# Side-chain edits in a nanobody designed against a Bacilli transcription factor

The target is a single strand nucleic acid binding transcription factor from Bacilli, possibly one domain of it.

Target sequence: MRTLYDVQQLLKRFGIYVYIGKRIWDIELMMVELKKLHENGLIENDEYLPALLILKQEHRKEDEQTKE

Starting nanobody sequence: QVQLQESGGGLVQPGGSLRLSCAASGFSSDYDVLSWVRQAPGEGREWVSYIMVLTGSTYYADSVKGRFTIARDNVKNTLYLLMDSLKSDDTAVYYCARADLRNMRPDGISGIDVWGQGTQVTVSS

Every structure and binding effect described here is predicted by computation rather than measured.

1. L54F with I109V leaves predicted binding essentially unchanged from the starting design, which remains the baseline. In CDR2, Leu54 rests against the target's Val32 and Lys35, and the larger phenylalanine also reaches Met31, with no net benefit to the variant. Binder position 109 makes no lasting contact with either side chain.

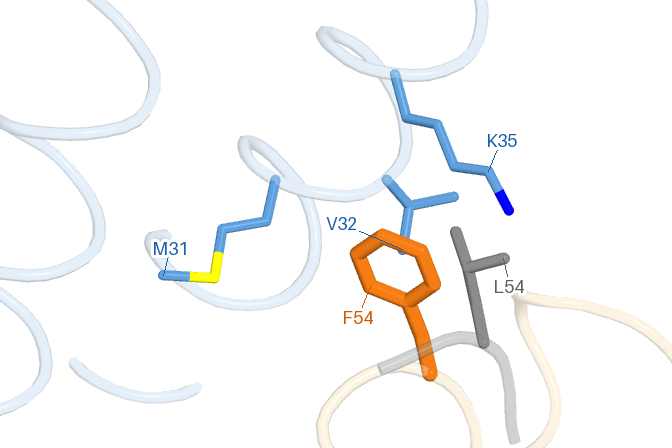
L54F beside target Met31, Val32 and Lys35, with the old side chain gray, the new one orange and target residues blue. Dashes in these pictures mark polar contacts in a single prediction; the text counts only contacts that most of the models share.

2. With M52F, the modelled interaction gets stronger, and this variant becomes the baseline. Both side chains lie against the target's helical residues Trp25 and Glu28, but a rigid aromatic ring probably fits the indole better than flexible methionine does. The binder's Asp30 also switches its salt bridge from target Lys36 to Lys35.

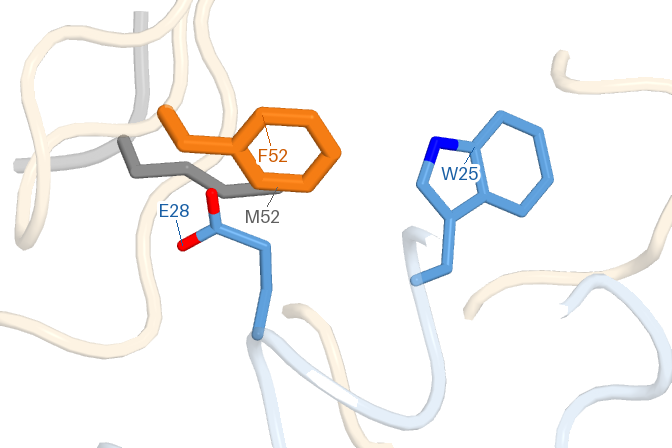
M52F beside target Trp25 and Glu28.

3. D30Y with Y31W comes out far behind in the prediction. In the baseline's CDR1, Asp30 pairs with target Lys35, while Tyr31 lies across target Leu29, Val32, Glu33 and Lys36 and hydrogen-bonds to Glu33. The variant cannot be placed reliably, so crowding and lost polar contacts are only possible causes.

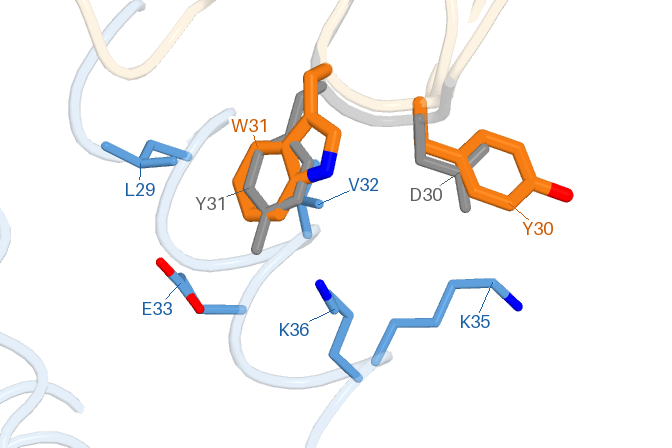
Y31W and D30Y beside target Leu29, Val32, Glu33, Lys35 and Lys36.

4. T58L and L101I together reduce predicted binding. Binder position 58 loses its backbone hydrogen bond to target Lys67. In CDR3, Ile101 keeps leucine's contacts with target Glu28 and Leu29 and adds Ile20. Either edit could be responsible.

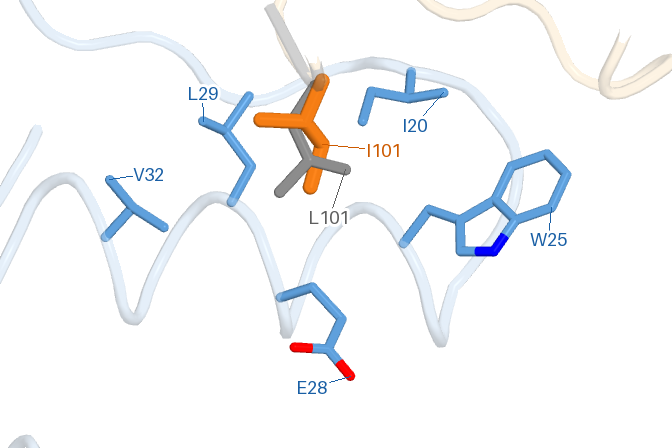
L101I among target Ile20, Trp25, Glu28, Leu29 and Val32.

5. F52V with P106I is inferior by the score. The binder's Val52 still touches target Glu28 but no longer reaches Trp25, and Ile106 loses proline's contact with target Gly21. Removing the ring beside the tryptophan is a plausible cost, though the edits are not separated.

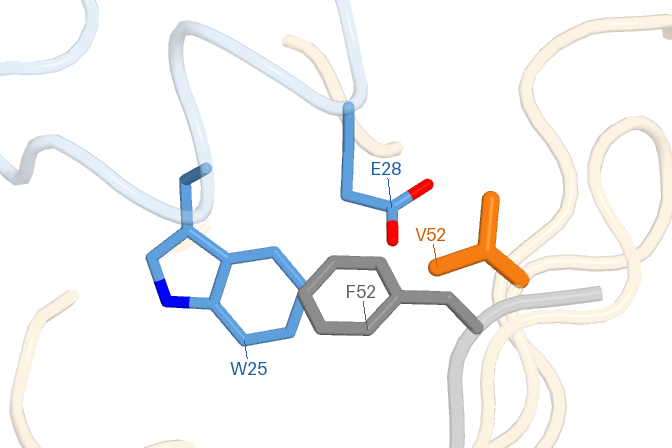
F52V beside target Trp25 and Glu28.

6. When F52V is paired with P106L, the modelled interaction again gets weaker. The binder's Leu106 finds a contact with target Lys22, yet Val52 still misses target Trp25. Two similar results cast suspicion on the shared valine, although both variants also remove the proline.

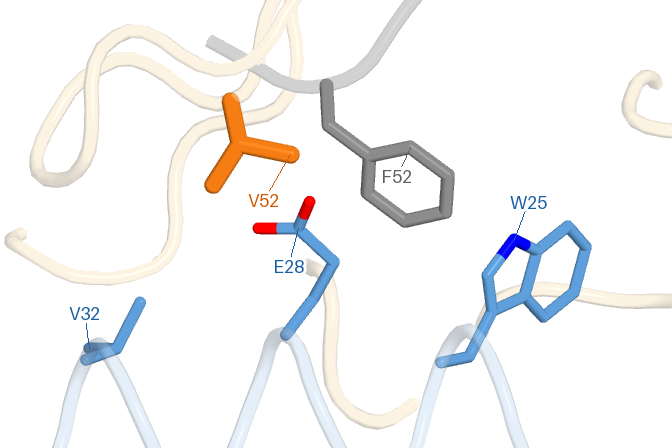
F52V beside target Trp25, Glu28 and Val32.

7. L101M alone reduces predicted binding. Methionine retains the contacts with target Glu28 and Leu29 and extends to Val32, so touching more residues is not enough. Its flexible chain may cost more to hold in place than leucine's.

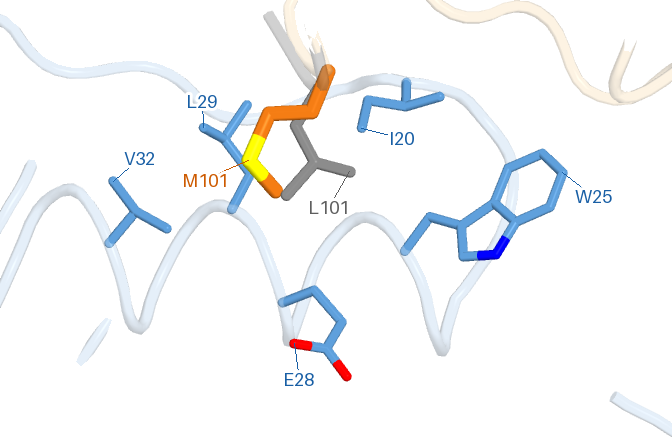
L101M among target Ile20, Trp25, Glu28, Leu29 and Val32.

8. L101I by itself falls behind in the prediction. Isoleucine meets the same target residues as leucine, Glu28 and Leu29, so these contacts do not explain the result. Branching nearer the backbone may suit this stretch of helix less well.

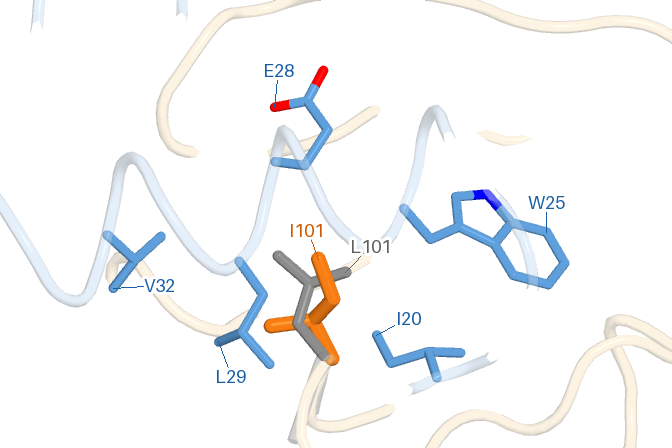
L101I beside target Ile20, Trp25, Glu28, Leu29 and Val32.

9. Y31F with G108L improves predicted binding, and both edits enter the baseline. The binder's Phe31 keeps tyrosine's packing but gives up the hydrogen bond to target Glu33. In CDR3, Leu108 settles against target Trp25, which glycine only grazed. This added nonpolar contact seems the likelier source of the gain.

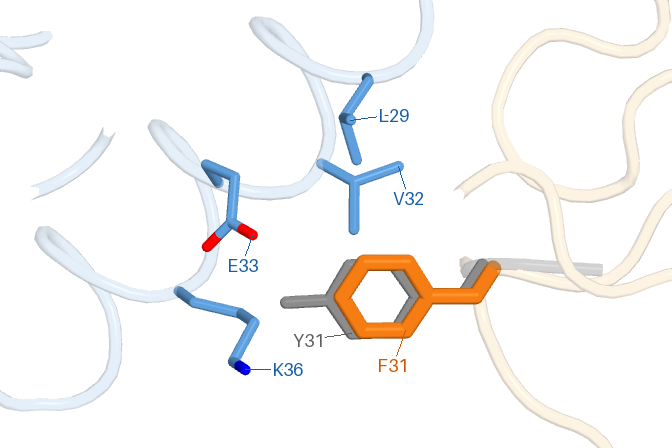
Y31F beside target Leu29, Val32, Glu33 and Lys36.

10. S28I with L108G weakens the modelled interaction. Binder position 28 has no persistent target contact as serine or isoleucine, whereas returning to glycine at 108 removes most of that position's contact with target Trp25. The result supports the inference that a side chain there is useful.

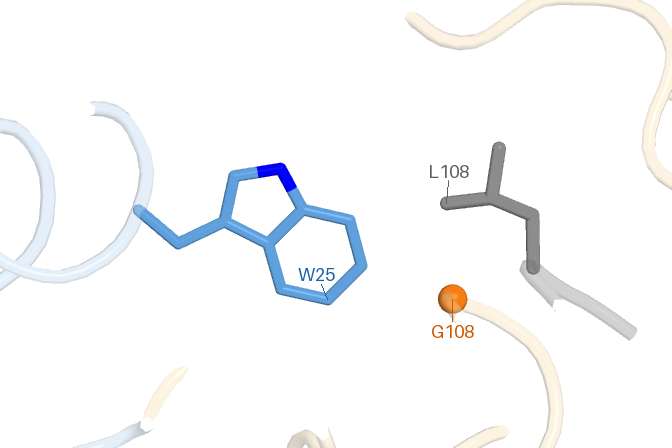
L108G beside target Trp25.

11. After L108V, predicted binding is about the same, and the baseline keeps leucine. Valine still reaches target Trp25, and the binder's Tyr50 regains its contact with that ring. A smaller nonpolar side chain apparently serves about as well as leucine.

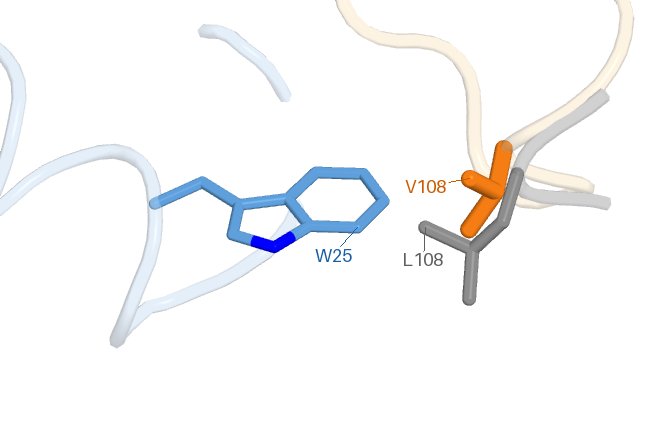
L108V beside target Trp25.

12. S28I with F31Y comes out ahead in the prediction, and both edits are carried forward. The restored hydroxyl of binder Tyr31 hydrogen-bonds to target Glu33 and Lys36 while the ring keeps its packing. These bonds probably explain the gain, since Ile28 has no stable contact with the target, but an indirect contribution is not excluded.

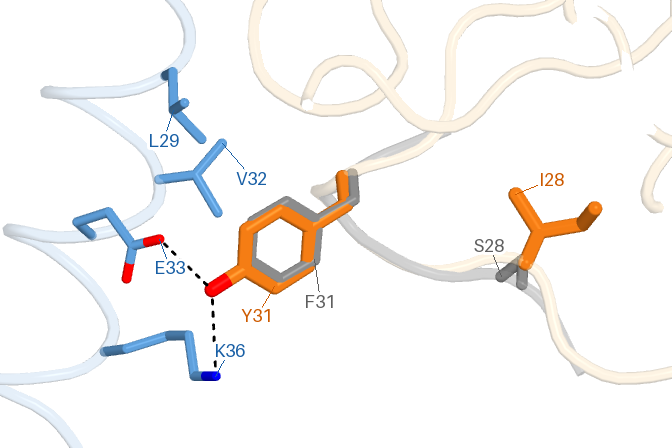
F31Y and S28I with target Leu29, Val32, Glu33 and Lys36.

13. The variant carrying T58D and L108F is superior by the score and becomes the baseline. The binder's Asp58 keeps the backbone hydrogen bond to target Lys67 and adds a salt bridge to it. Phe108 lies against target Trp25, and the binder's Tyr50 resumes packing there. Both charge pairing and aromatic contact could help, and their shares are unknown.

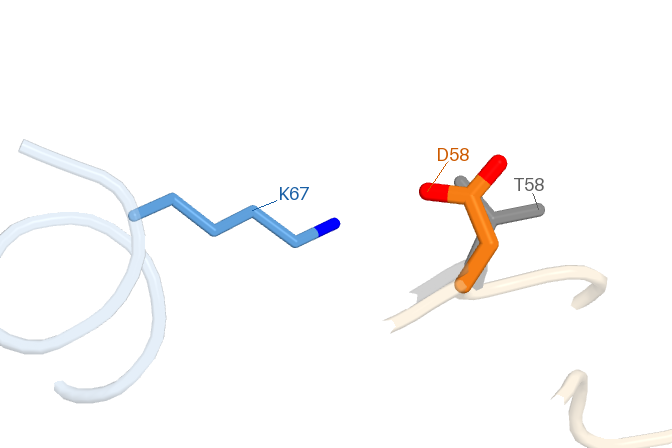
T58D beside target Lys67.

14. Y50G with R102K greatly reduces predicted binding. Glycine removes both the packing and the hydrogen bond that binder Tyr50 offered target Trp25. Lys102 keeps the positive charge but only brushes target Leu29 and Glu33, where arginine rested against Leu29. Both losses may matter.

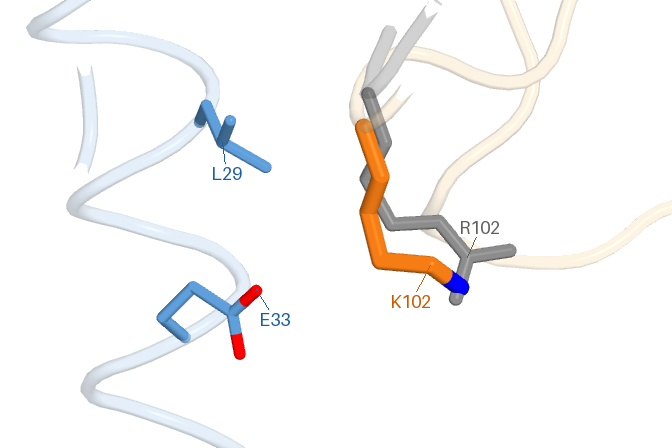
R102K beside target Leu29 and Glu33.

15. With S57H and L101D, the modelled interaction gets much weaker, and no dependable binding geometry emerges. In the baseline, Ser57 hydrogen-bonds to target His59, and Leu101 sits among target Ile20, Trp25, Glu28 and Leu29. A carboxylate in that largely nonpolar site, next to a glutamate, is likely to be costly, though the bulkier histidine may also interfere.

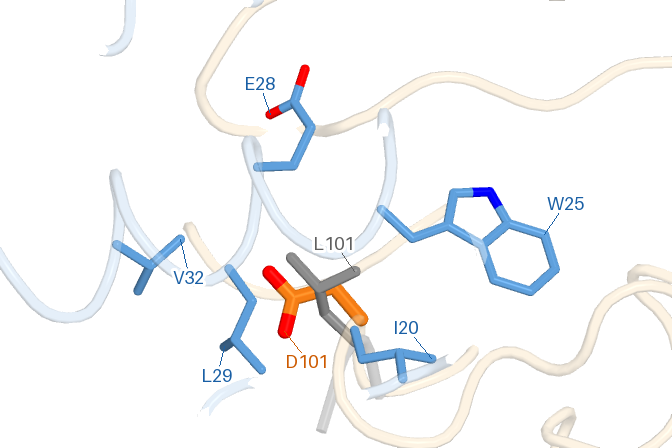
L101D, overlaid on the earlier design's pose, among target Ile20, Trp25, Glu28, Leu29 and Val32.

16. D30S with F52Y is far inferior by the score. Serine cannot reproduce the salt bridge from binder Asp30 to target Lys35, and tyrosine adds a hydroxyl where Phe52 meets target Trp25 and Glu28. The modelled complex is too uncertain to show what either new side chain does.

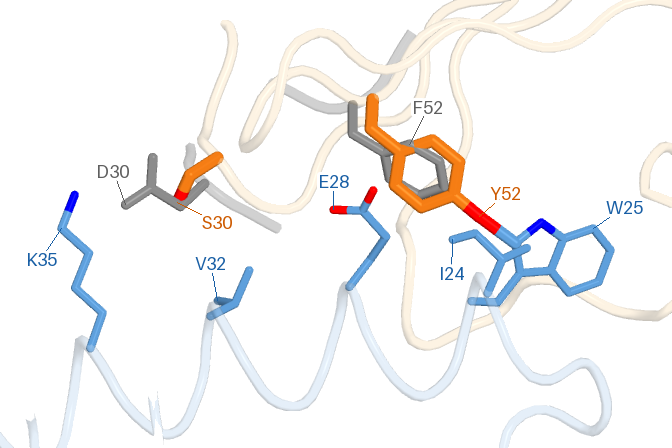
F52Y and D30S with target Ile24, Trp25, Glu28, Val32 and Lys35.

17. Y31L with L54R sharply reduces predicted binding and leaves the nanobody's placement uncertain. Leucine lacks the ring and hydroxyl with which binder Tyr31 engages the helix around target Glu33. Arginine brings positive charge to where Leu54 touched target Met31, Val32 and Lys35. Either mismatch could account for the drop.

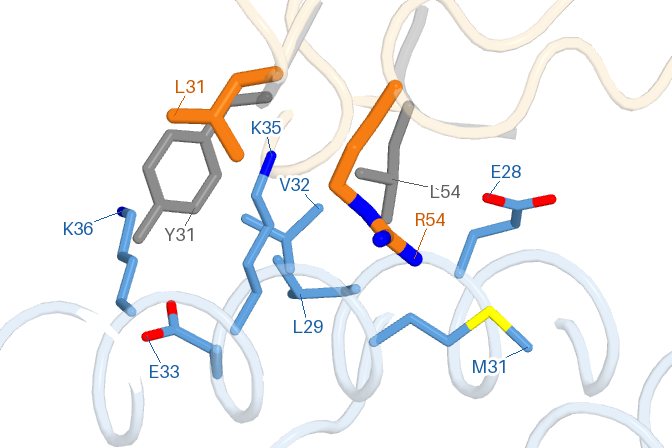
Y31L and L54R with target Leu29, Met31, Val32, Glu33, Lys35 and Lys36.

18. F52Y with Y59R lands far behind in the prediction despite new polar contacts. The binder's Tyr52 keeps its packing and hydrogen-bonds to target Trp25, but Tyr50 stops packing there. Arg59 forms a salt bridge with target Asp63 while losing tyrosine's packing against Ile24, Asp63 and Lys67. The new bonds apparently fail to repay the lost fit.

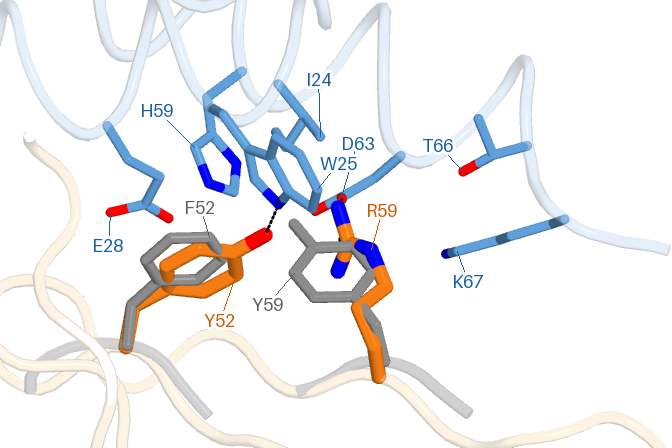
Y59R and F52Y with target Ile24, Trp25, Glu28, His59, Asp63 and Lys67.

The best design overall is variant 13, which carries S28I, M52F, T58D and G108F relative to the start. Its predicted binding is greatly improved, and its interface is modelled with confidence.

Final sequence: QVQLQESGGGLVQPGGSLRLSCAASGFISDYDVLSWVRQAPGEGREWVSYIFVLTGSDYYADSVKGRFTIARDNVKNTLYLLMDSLKSDDTAVYYCARADLRNMRPDFISGIDVWGQGTQVTVSS

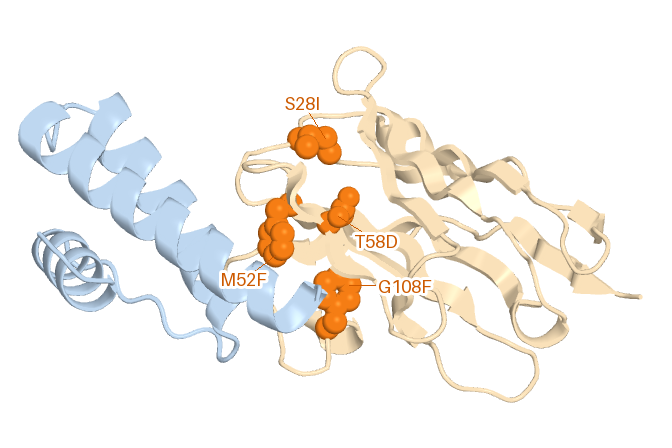
The whole final complex, with the target pale blue, the binder pale orange and side chains that differ from the start as orange spheres.

The predictions favor a binder that surrounds the target's Trp25 with aromatic and nonpolar side chains, here Tyr50, Phe52, Leu101, Met104 and Phe108. Single edits support phenylalanine over methionine at 52, and leucine over isoleucine or methionine at 101. Position 108 appears more tolerant, accepting valine, leucine or phenylalanine.

Further along the target helix, the favored binder places Tyr31 across Leu29, Val32, Glu33 and Lys36, with its hydroxyl bonded to Glu33. Its Leu54 covers target Met31 and Val32, and its Arg102 rests on Leu29. Binder Asp30 and Asp58 pair with target Lys35 and Lys67 respectively, while binder Tyr59 spans target Ile24, Asp63 and Lys67.

The predictions argue against glycine at binder positions 50 or 108, valine or tyrosine at 52, charged replacements at 54, 59 or 101, and removal of the acid at 30. These cautions come from paired edits, so each is less certain than the preferences established by single edits.